Researcher: The target is a 3-octaprenyl-4-hydroxybenzoate carboxy-lyase-like C-terminal domain-containing protein from a Betaproteobacteria bacterium.

Target sequence: MFHTVLSGVEVWNAVGFTAEAAIFSAVRGKIPELCAVFLPPGGCGFYEAVVQVKNTRPGIAQDVIRETFNAFRSLQRVVVVDTDVNIFDAVDVDWAITTRFNADTGLLVLPNEEGHILNPVVKTNPDGKGGTVTKIGLDALVPYHEEREKFERVEFKRVDLARYDIRGKPGR

Starting minibinder sequence: GRSRDEILEKLREKVRGRNLKMVEIYIDAIDFIIDFTNDPEFLEELKEEFEEMREDLVEELEEEEQ

Modeller: All structures and binding effects here are computed estimates that only experiments could confirm.

Researcher: The first step gives the binder Y26A+F32M+I33A+L43W. What happens?

Modeller: It is predicted to bind far worse, with no reliable placement on the target. Originally, binder helix 2 sets Y26 against target A14, F32 against target V15 and F46, and I33 against target T18, A19, F46 and F72. The alanines probably strip away hydrophobic packing, though no replacement can be blamed alone. The starting design remains the running best.

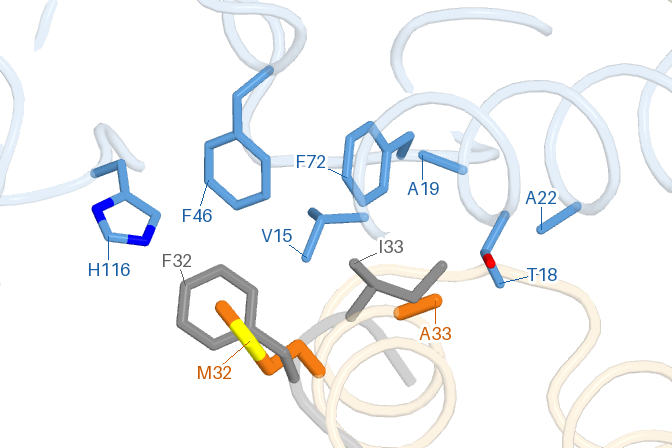
F32M and I33A, overlaid on the earlier pose near target V15, T18, F46 and F72, with old side chains gray, new ones orange and target residues blue. These views use one predicted model apiece and draw its polar contacts as dashes; the discussion ignores those that don't recur across predictions.

Researcher: What about S3P+K14R+F36E?

Modeller: That underperforms in silico. Binder P3 gains packing on target R28, and binder R14 still meets target F17. At the end of helix 2, however, binder F36 lies against target F46, F72, R73, S74 and H116. Glutamate keeps the backbone hydrogen bond to target R73 and adds a bond to S74, but packs only on F72, which may be the cost.

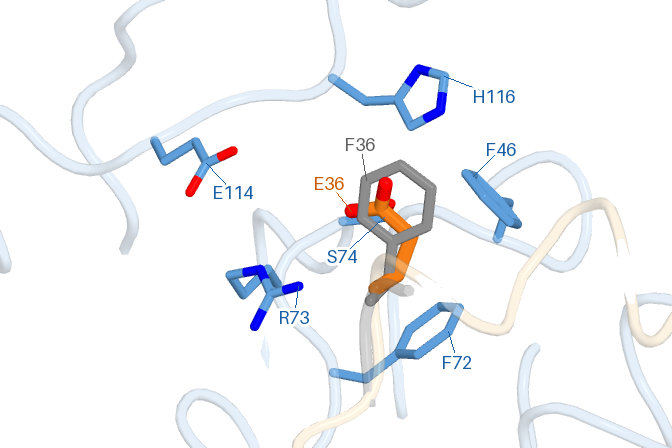
F36E beside target F46, F72, R73, S74 and H116.

Researcher: And K21P+A29M+F32I?

Modeller: The predicted effect is strongly negative, and the pose is uncertain. Binder A29 normally sits against target A14 and V15, where methionine may not fit. Isoleucine removes the binder's aromatic ring from target V15 and F46, and proline could distort helix 2, even though binder K21 has no lasting target contact.

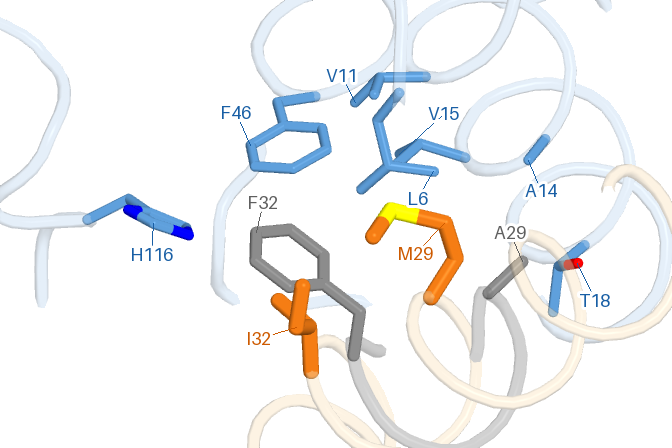
A29M and F32I near target V11, A14, V15 and F46.

Researcher: How does K21Q+D35Y+N38D fare?

Modeller: It is computed to be highly unfavorable, leaving no dependable pose. In the starting design, the backbone of binder D35 bonds to target R73, while binder N38, in the following loop, touches target N70 and pairs backbones with A71. Changing both side chains may unsettle this turn.

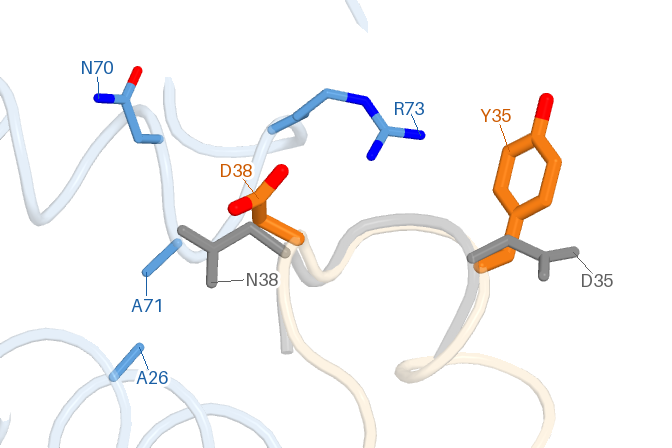
N38D and D35Y near target N70, A71 and R73.

Researcher: Next is L11Y+K14R+D35S+D39H.

Modeller: This is predicted to bind much worse. Binder Y11 keeps leucine's packing on target F17, T18 and A21 and adds hydrogen bonding to T18, while binder H39 reaches target A26 and N70. But binder I7 loses target A21, and binder N38 loses its backbone pairing with target A71. The new polar contacts apparently do not make up for the altered fit.

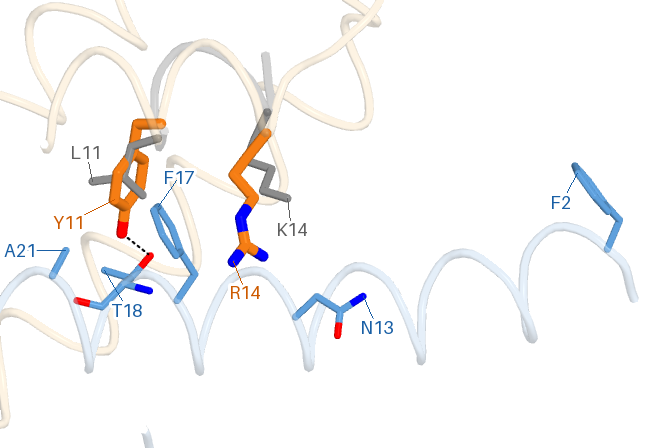
L11Y and K14R beside target F17, T18 and A21.

Researcher: What does K14I+I33L+F36R do?

Modeller: It underperforms badly in silico. Binder I14 no longer reaches target F17, L33 trades target F46 for V15, and R36 packs only on target F72. Binder L11 also slips off target T18 and A21. Thinner coverage of both target F17 and F46 is a plausible cause.

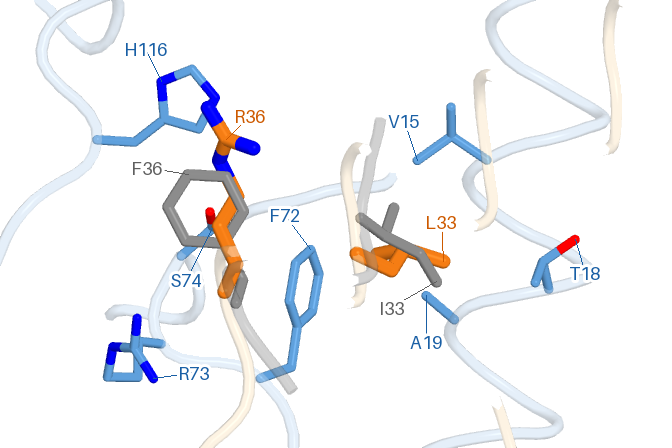
F36R and I33L near target V15, T18, F72 and H116.

Researcher: And K21H+M22Q+F36M?

Modeller: The predicted effect is negative, by a wide margin. Binder H21 stays off the target, and Q22 gains a hydrogen bond to target E10. Binder M36 keeps target F46, F72 and H116 but gives up packing on R73 and S74, while binder L11 loses target T18. These modest changes do not clearly explain so large a drop.

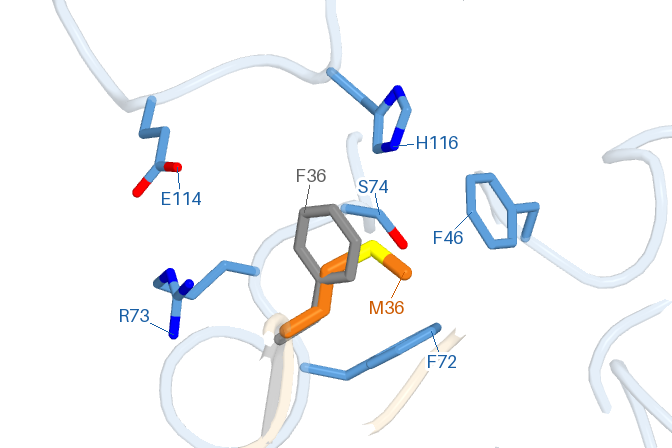
F36M beside target F46, F72, S74 and H116.

Researcher: What comes of R4T+K21V+A29I+N38Q?

Modeller: It is computed to be very unfavorable, with no trustworthy pose. Threonine may be too short for binder R4's hydrogen bond to target S25, and glutamine could disturb the binder loop at target A71. Isoleucine, like methionine earlier, may crowd the space binder A29 occupies against target A14 and V15.

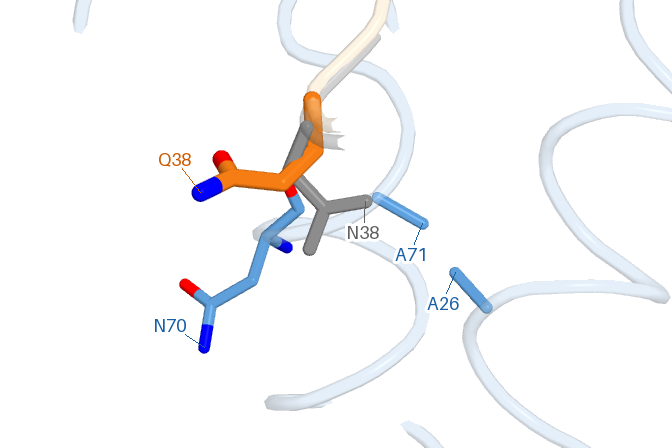
N38Q near target A26, N70 and A71.

Researcher: How about S3P+I7A+K14R+T37A?

Modeller: This outperforms the starting design in silico and becomes the running best. Binder P3 packs on target S25, R28 and G29, where serine only grazed R28. Binder A7 keeps target A21 and F24 and adds S25. Binder R14 retains target F17 and forms a salt bridge with E20, while A37 makes only light contact. Elsewhere, binder E6 and K10 reach target F24, and E6 pairs with target R28. The smaller residue at position 7 may let helix 1 settle closer, but the gain belongs to the whole set.

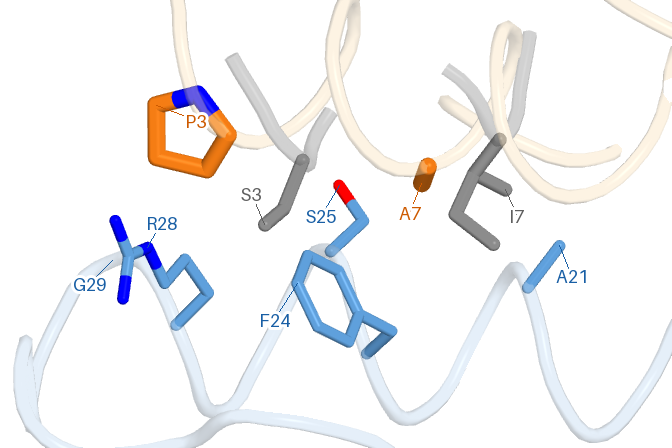
I7A and S3P against target A21, F24, S25, R28 and G29.

Researcher: On that design, what does R14Y+I25A+F36R+A37L give?

Modeller: It is predicted to bind far worse, and its placement is unresolved. Tyrosine cannot make binder R14's salt bridge to target E20, and alanine offers less than binder I25 to target E10 and V11. Arginine and leucine also put charge and bulk near target F72. Any of these could contribute.

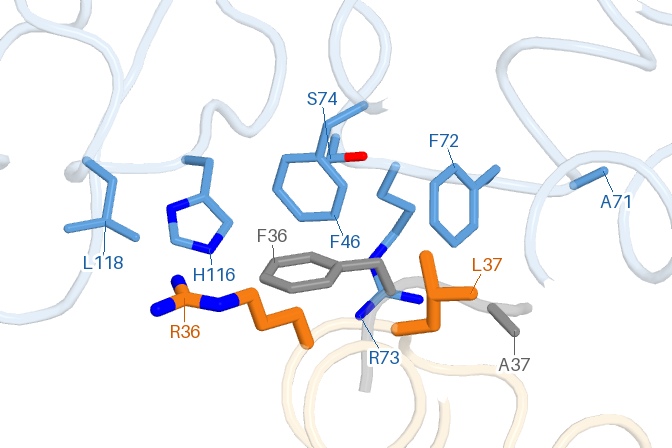
F36R and A37L, overlaid on the earlier pose near target F46, A71, F72 and H116.

Researcher: And E6M+K21E+F36E?

Modeller: The predicted effect is strongly negative. Binder M6 packs on target F24 and R28 but lacks the salt bridge, and binder E21 now touches target L6. Binder E36 keeps the contacts phenylalanine had, while binder I25 loses target E10 and Y26 loses target T18. Helix 2 may sit less well, though the cause is unclear.

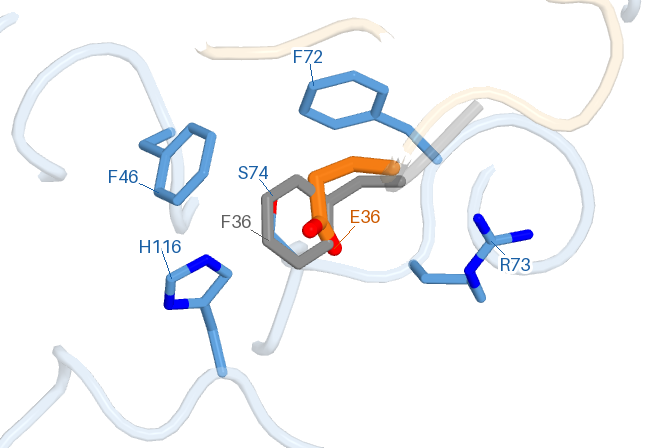
F36E beside target F46, F72, R73, S74 and H116.

Researcher: What about K10R+F36E+A37W+L46N?

Modeller: It underperforms severely in silico, without a credible pose. In the running best, binder K10 touches target F24 and bonds to the backbone of target C35, which arginine may not reproduce. Tryptophan may crowd the binder loop against target A71 and F72, and asparagine in place of binder L46, which only brushes target T18, could weaken the binder's own core.

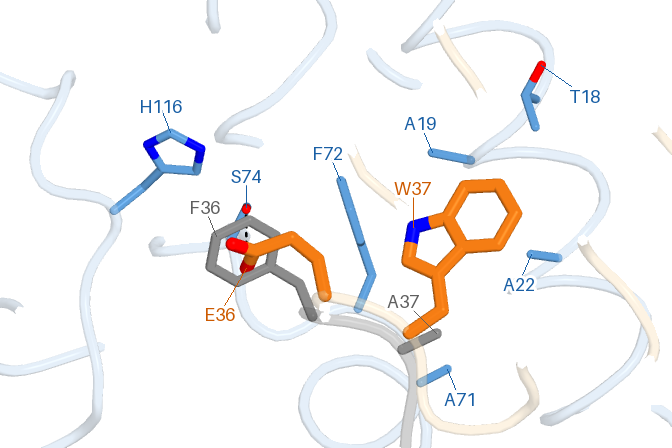
F36E and A37W near target A22, A71, F72 and H116.

Researcher: Next comes R4M+E6M+E55D.

Modeller: That is computed to be highly unfavorable. Binder position 4 still just grazes target S25, and position 55 stays off the interface. Here binder M6 loses both target F24 and R28, A7 loses target S25, and K10 loses target F24 and C35. Helix 1 appears to loosen.

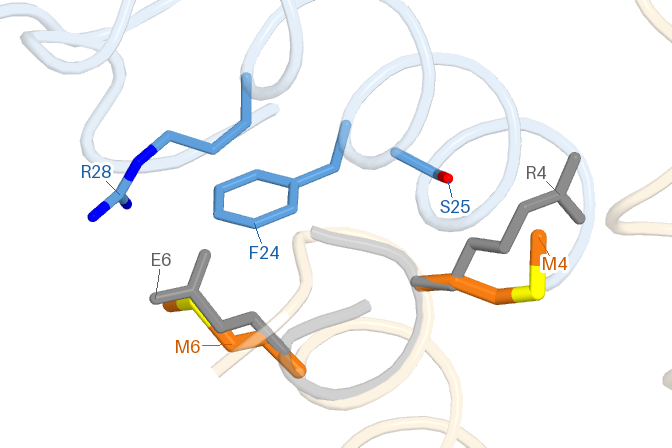
E6M and R4M near target F24, S25 and R28.

Researcher: And E6M+F36E+N38S?

Modeller: It is predicted to bind better and becomes the running best. Binder M6 packs on target F24 and R28. Binder E36 retains target F46, F72, S74 and H116 and adds a hydrogen bond to the S74 backbone. Binder S38 gives up target N70 but keeps the backbone pairing with A71, and binder A37 now packs on target F72.

E6M+F36E underperformed alongside K21E, so this pair depends on its company. Serine may help the loop seat itself, K21E may have been harmful, or both.

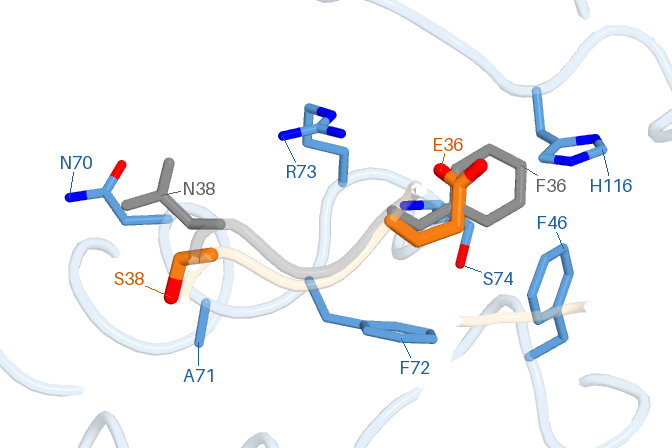
F36E and N38S near target F46, A71, F72, R73 and S74.

Researcher: From there, what does P3E+R4E+A7S+E36S do?

Modeller: The predicted effect is large and negative. Binder E3 loses proline's packing on target S25, R28 and G29, S7 keeps only target F24, and binder M6 and K10 leave that ring. Binder S36 still pairs backbones with target R73 but packs only on F72, probably being too short to reach F46 and H116.

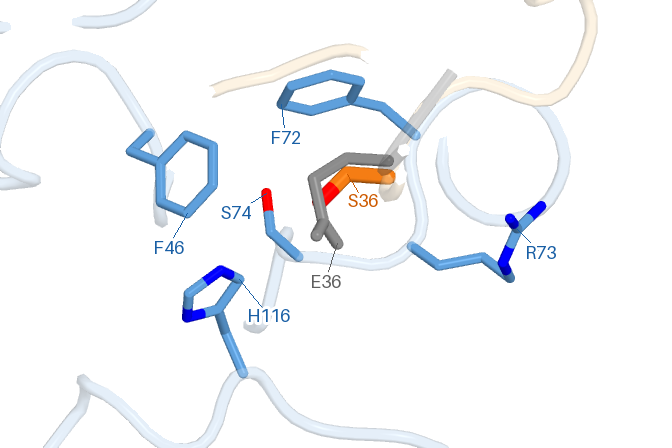
E36S beside target F46, F72, S74 and H116.

Researcher: How does E36P+S38A+L43Y+L46V fare?

Modeller: It is predicted to bind much worse, with no clear pose. Proline lacks a backbone NH and could distort the binder segment that pairs with target R73 and A71. Tyrosine also adds bulk where binder L43, in helix 3, meets target A22. Their separate effects are unknown.

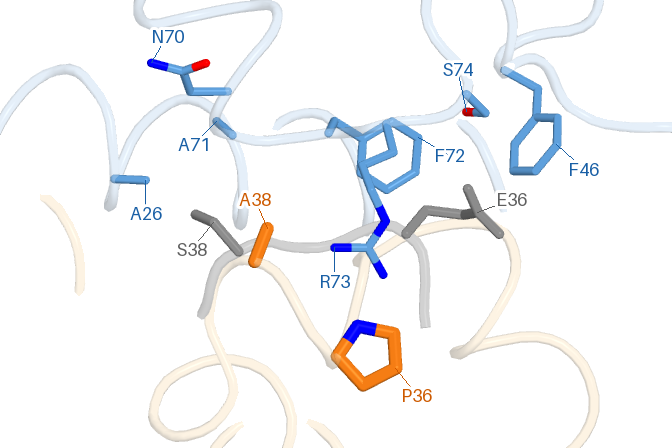
E36P and S38A, overlaid on the earlier pose near target A71, F72, R73 and S74.

Researcher: What about I30V+E63A+E65A?

Modeller: It underperforms in silico. Binder V30 still packs on target T18, and positions 63 and 65 remain off the interface. Binder V15 gains target F17 and binder F50 gains target T18, but binder K10 loses its bond to target C35, and R14 loses target F38 and F88. The cost may therefore come indirectly, through helix 1.

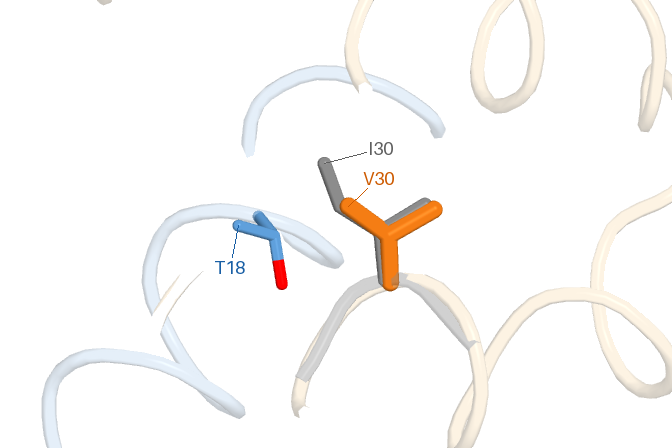
I30V beside target T18.

Researcher: And R4M+K21E+I25L?

Modeller: That is computed to be very unfavorable. Binder L25 keeps target E10 and V11 and adds A14, while M4 and E21 make little or no contact. Yet binder P3 loses target S25, and binder A7 and K10 lose target F24. Helix 1 also loses contacts in the earlier step containing R4M, though neither step isolates that replacement.

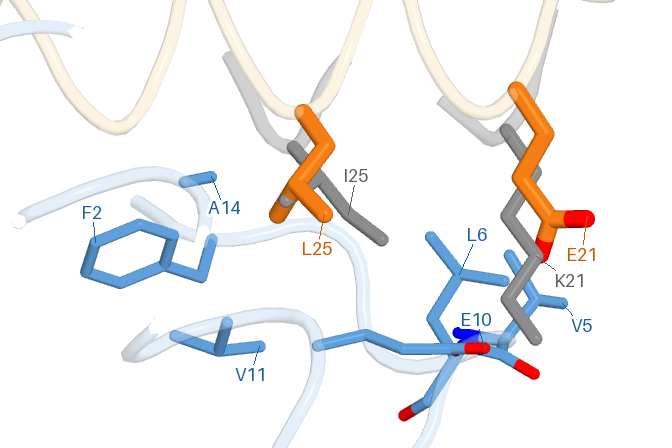
I25L and K21E near target L6, E10, V11 and A14.

Researcher: Which design is best overall?

Modeller: The one carrying S3P+E6M+I7A+K14R+F36E+T37A+N38S. It is predicted to bind far better than the start, with a confidently modelled interface.

Final sequence: GRPRDMALEKLRERVRGRNLKMVEIYIDAIDFIIDEASDPEFLEELKEEFEEMREDLVEELEEEEQ

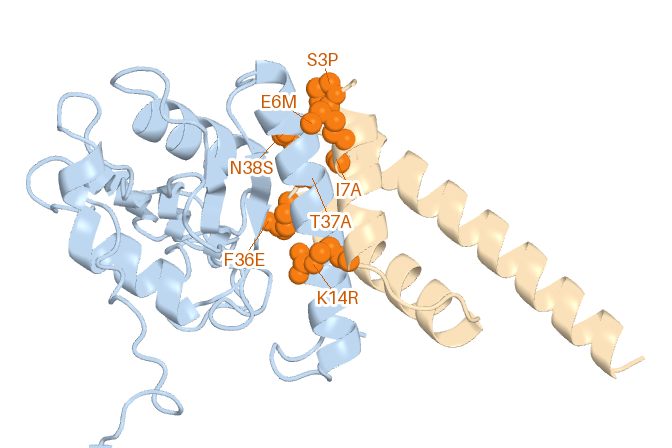
The final complex, with the target pale blue, the binder pale orange and side chains that differ from the start as orange spheres.

Researcher: So what does this target want from a binder?

Modeller: The predictions favor a close fit of helix 1 along the target surface from F17 to G29. That means compact binder residues at 3 and 7, nonpolar M6 and L11, lysine at 10 reaching target F24 and C35, and arginine at 14 covering target F17 while pairing with E20.

On helix 2, they favor hydrophobic binder I25, Y26, I30, F32 and I33 around a small A29, together covering target V11, A14, V15, T18, F46 and F72. Binder position 36 suits a side chain that reaches target F46 and H116, either phenylalanine or, in a suitable context, glutamate. Small residues at 37 and 38 accompany the backbone bonds to target A71 and R73, and binder F42 and L43 cover target A22.

Since every step combines replacements, the warnings are inferences: avoid bulk at binder positions 29 and 37, proline in helix 2, and trimming the large hydrophobic side chains on that helix. The predictions favor added polar contacts only where the surrounding packing survives.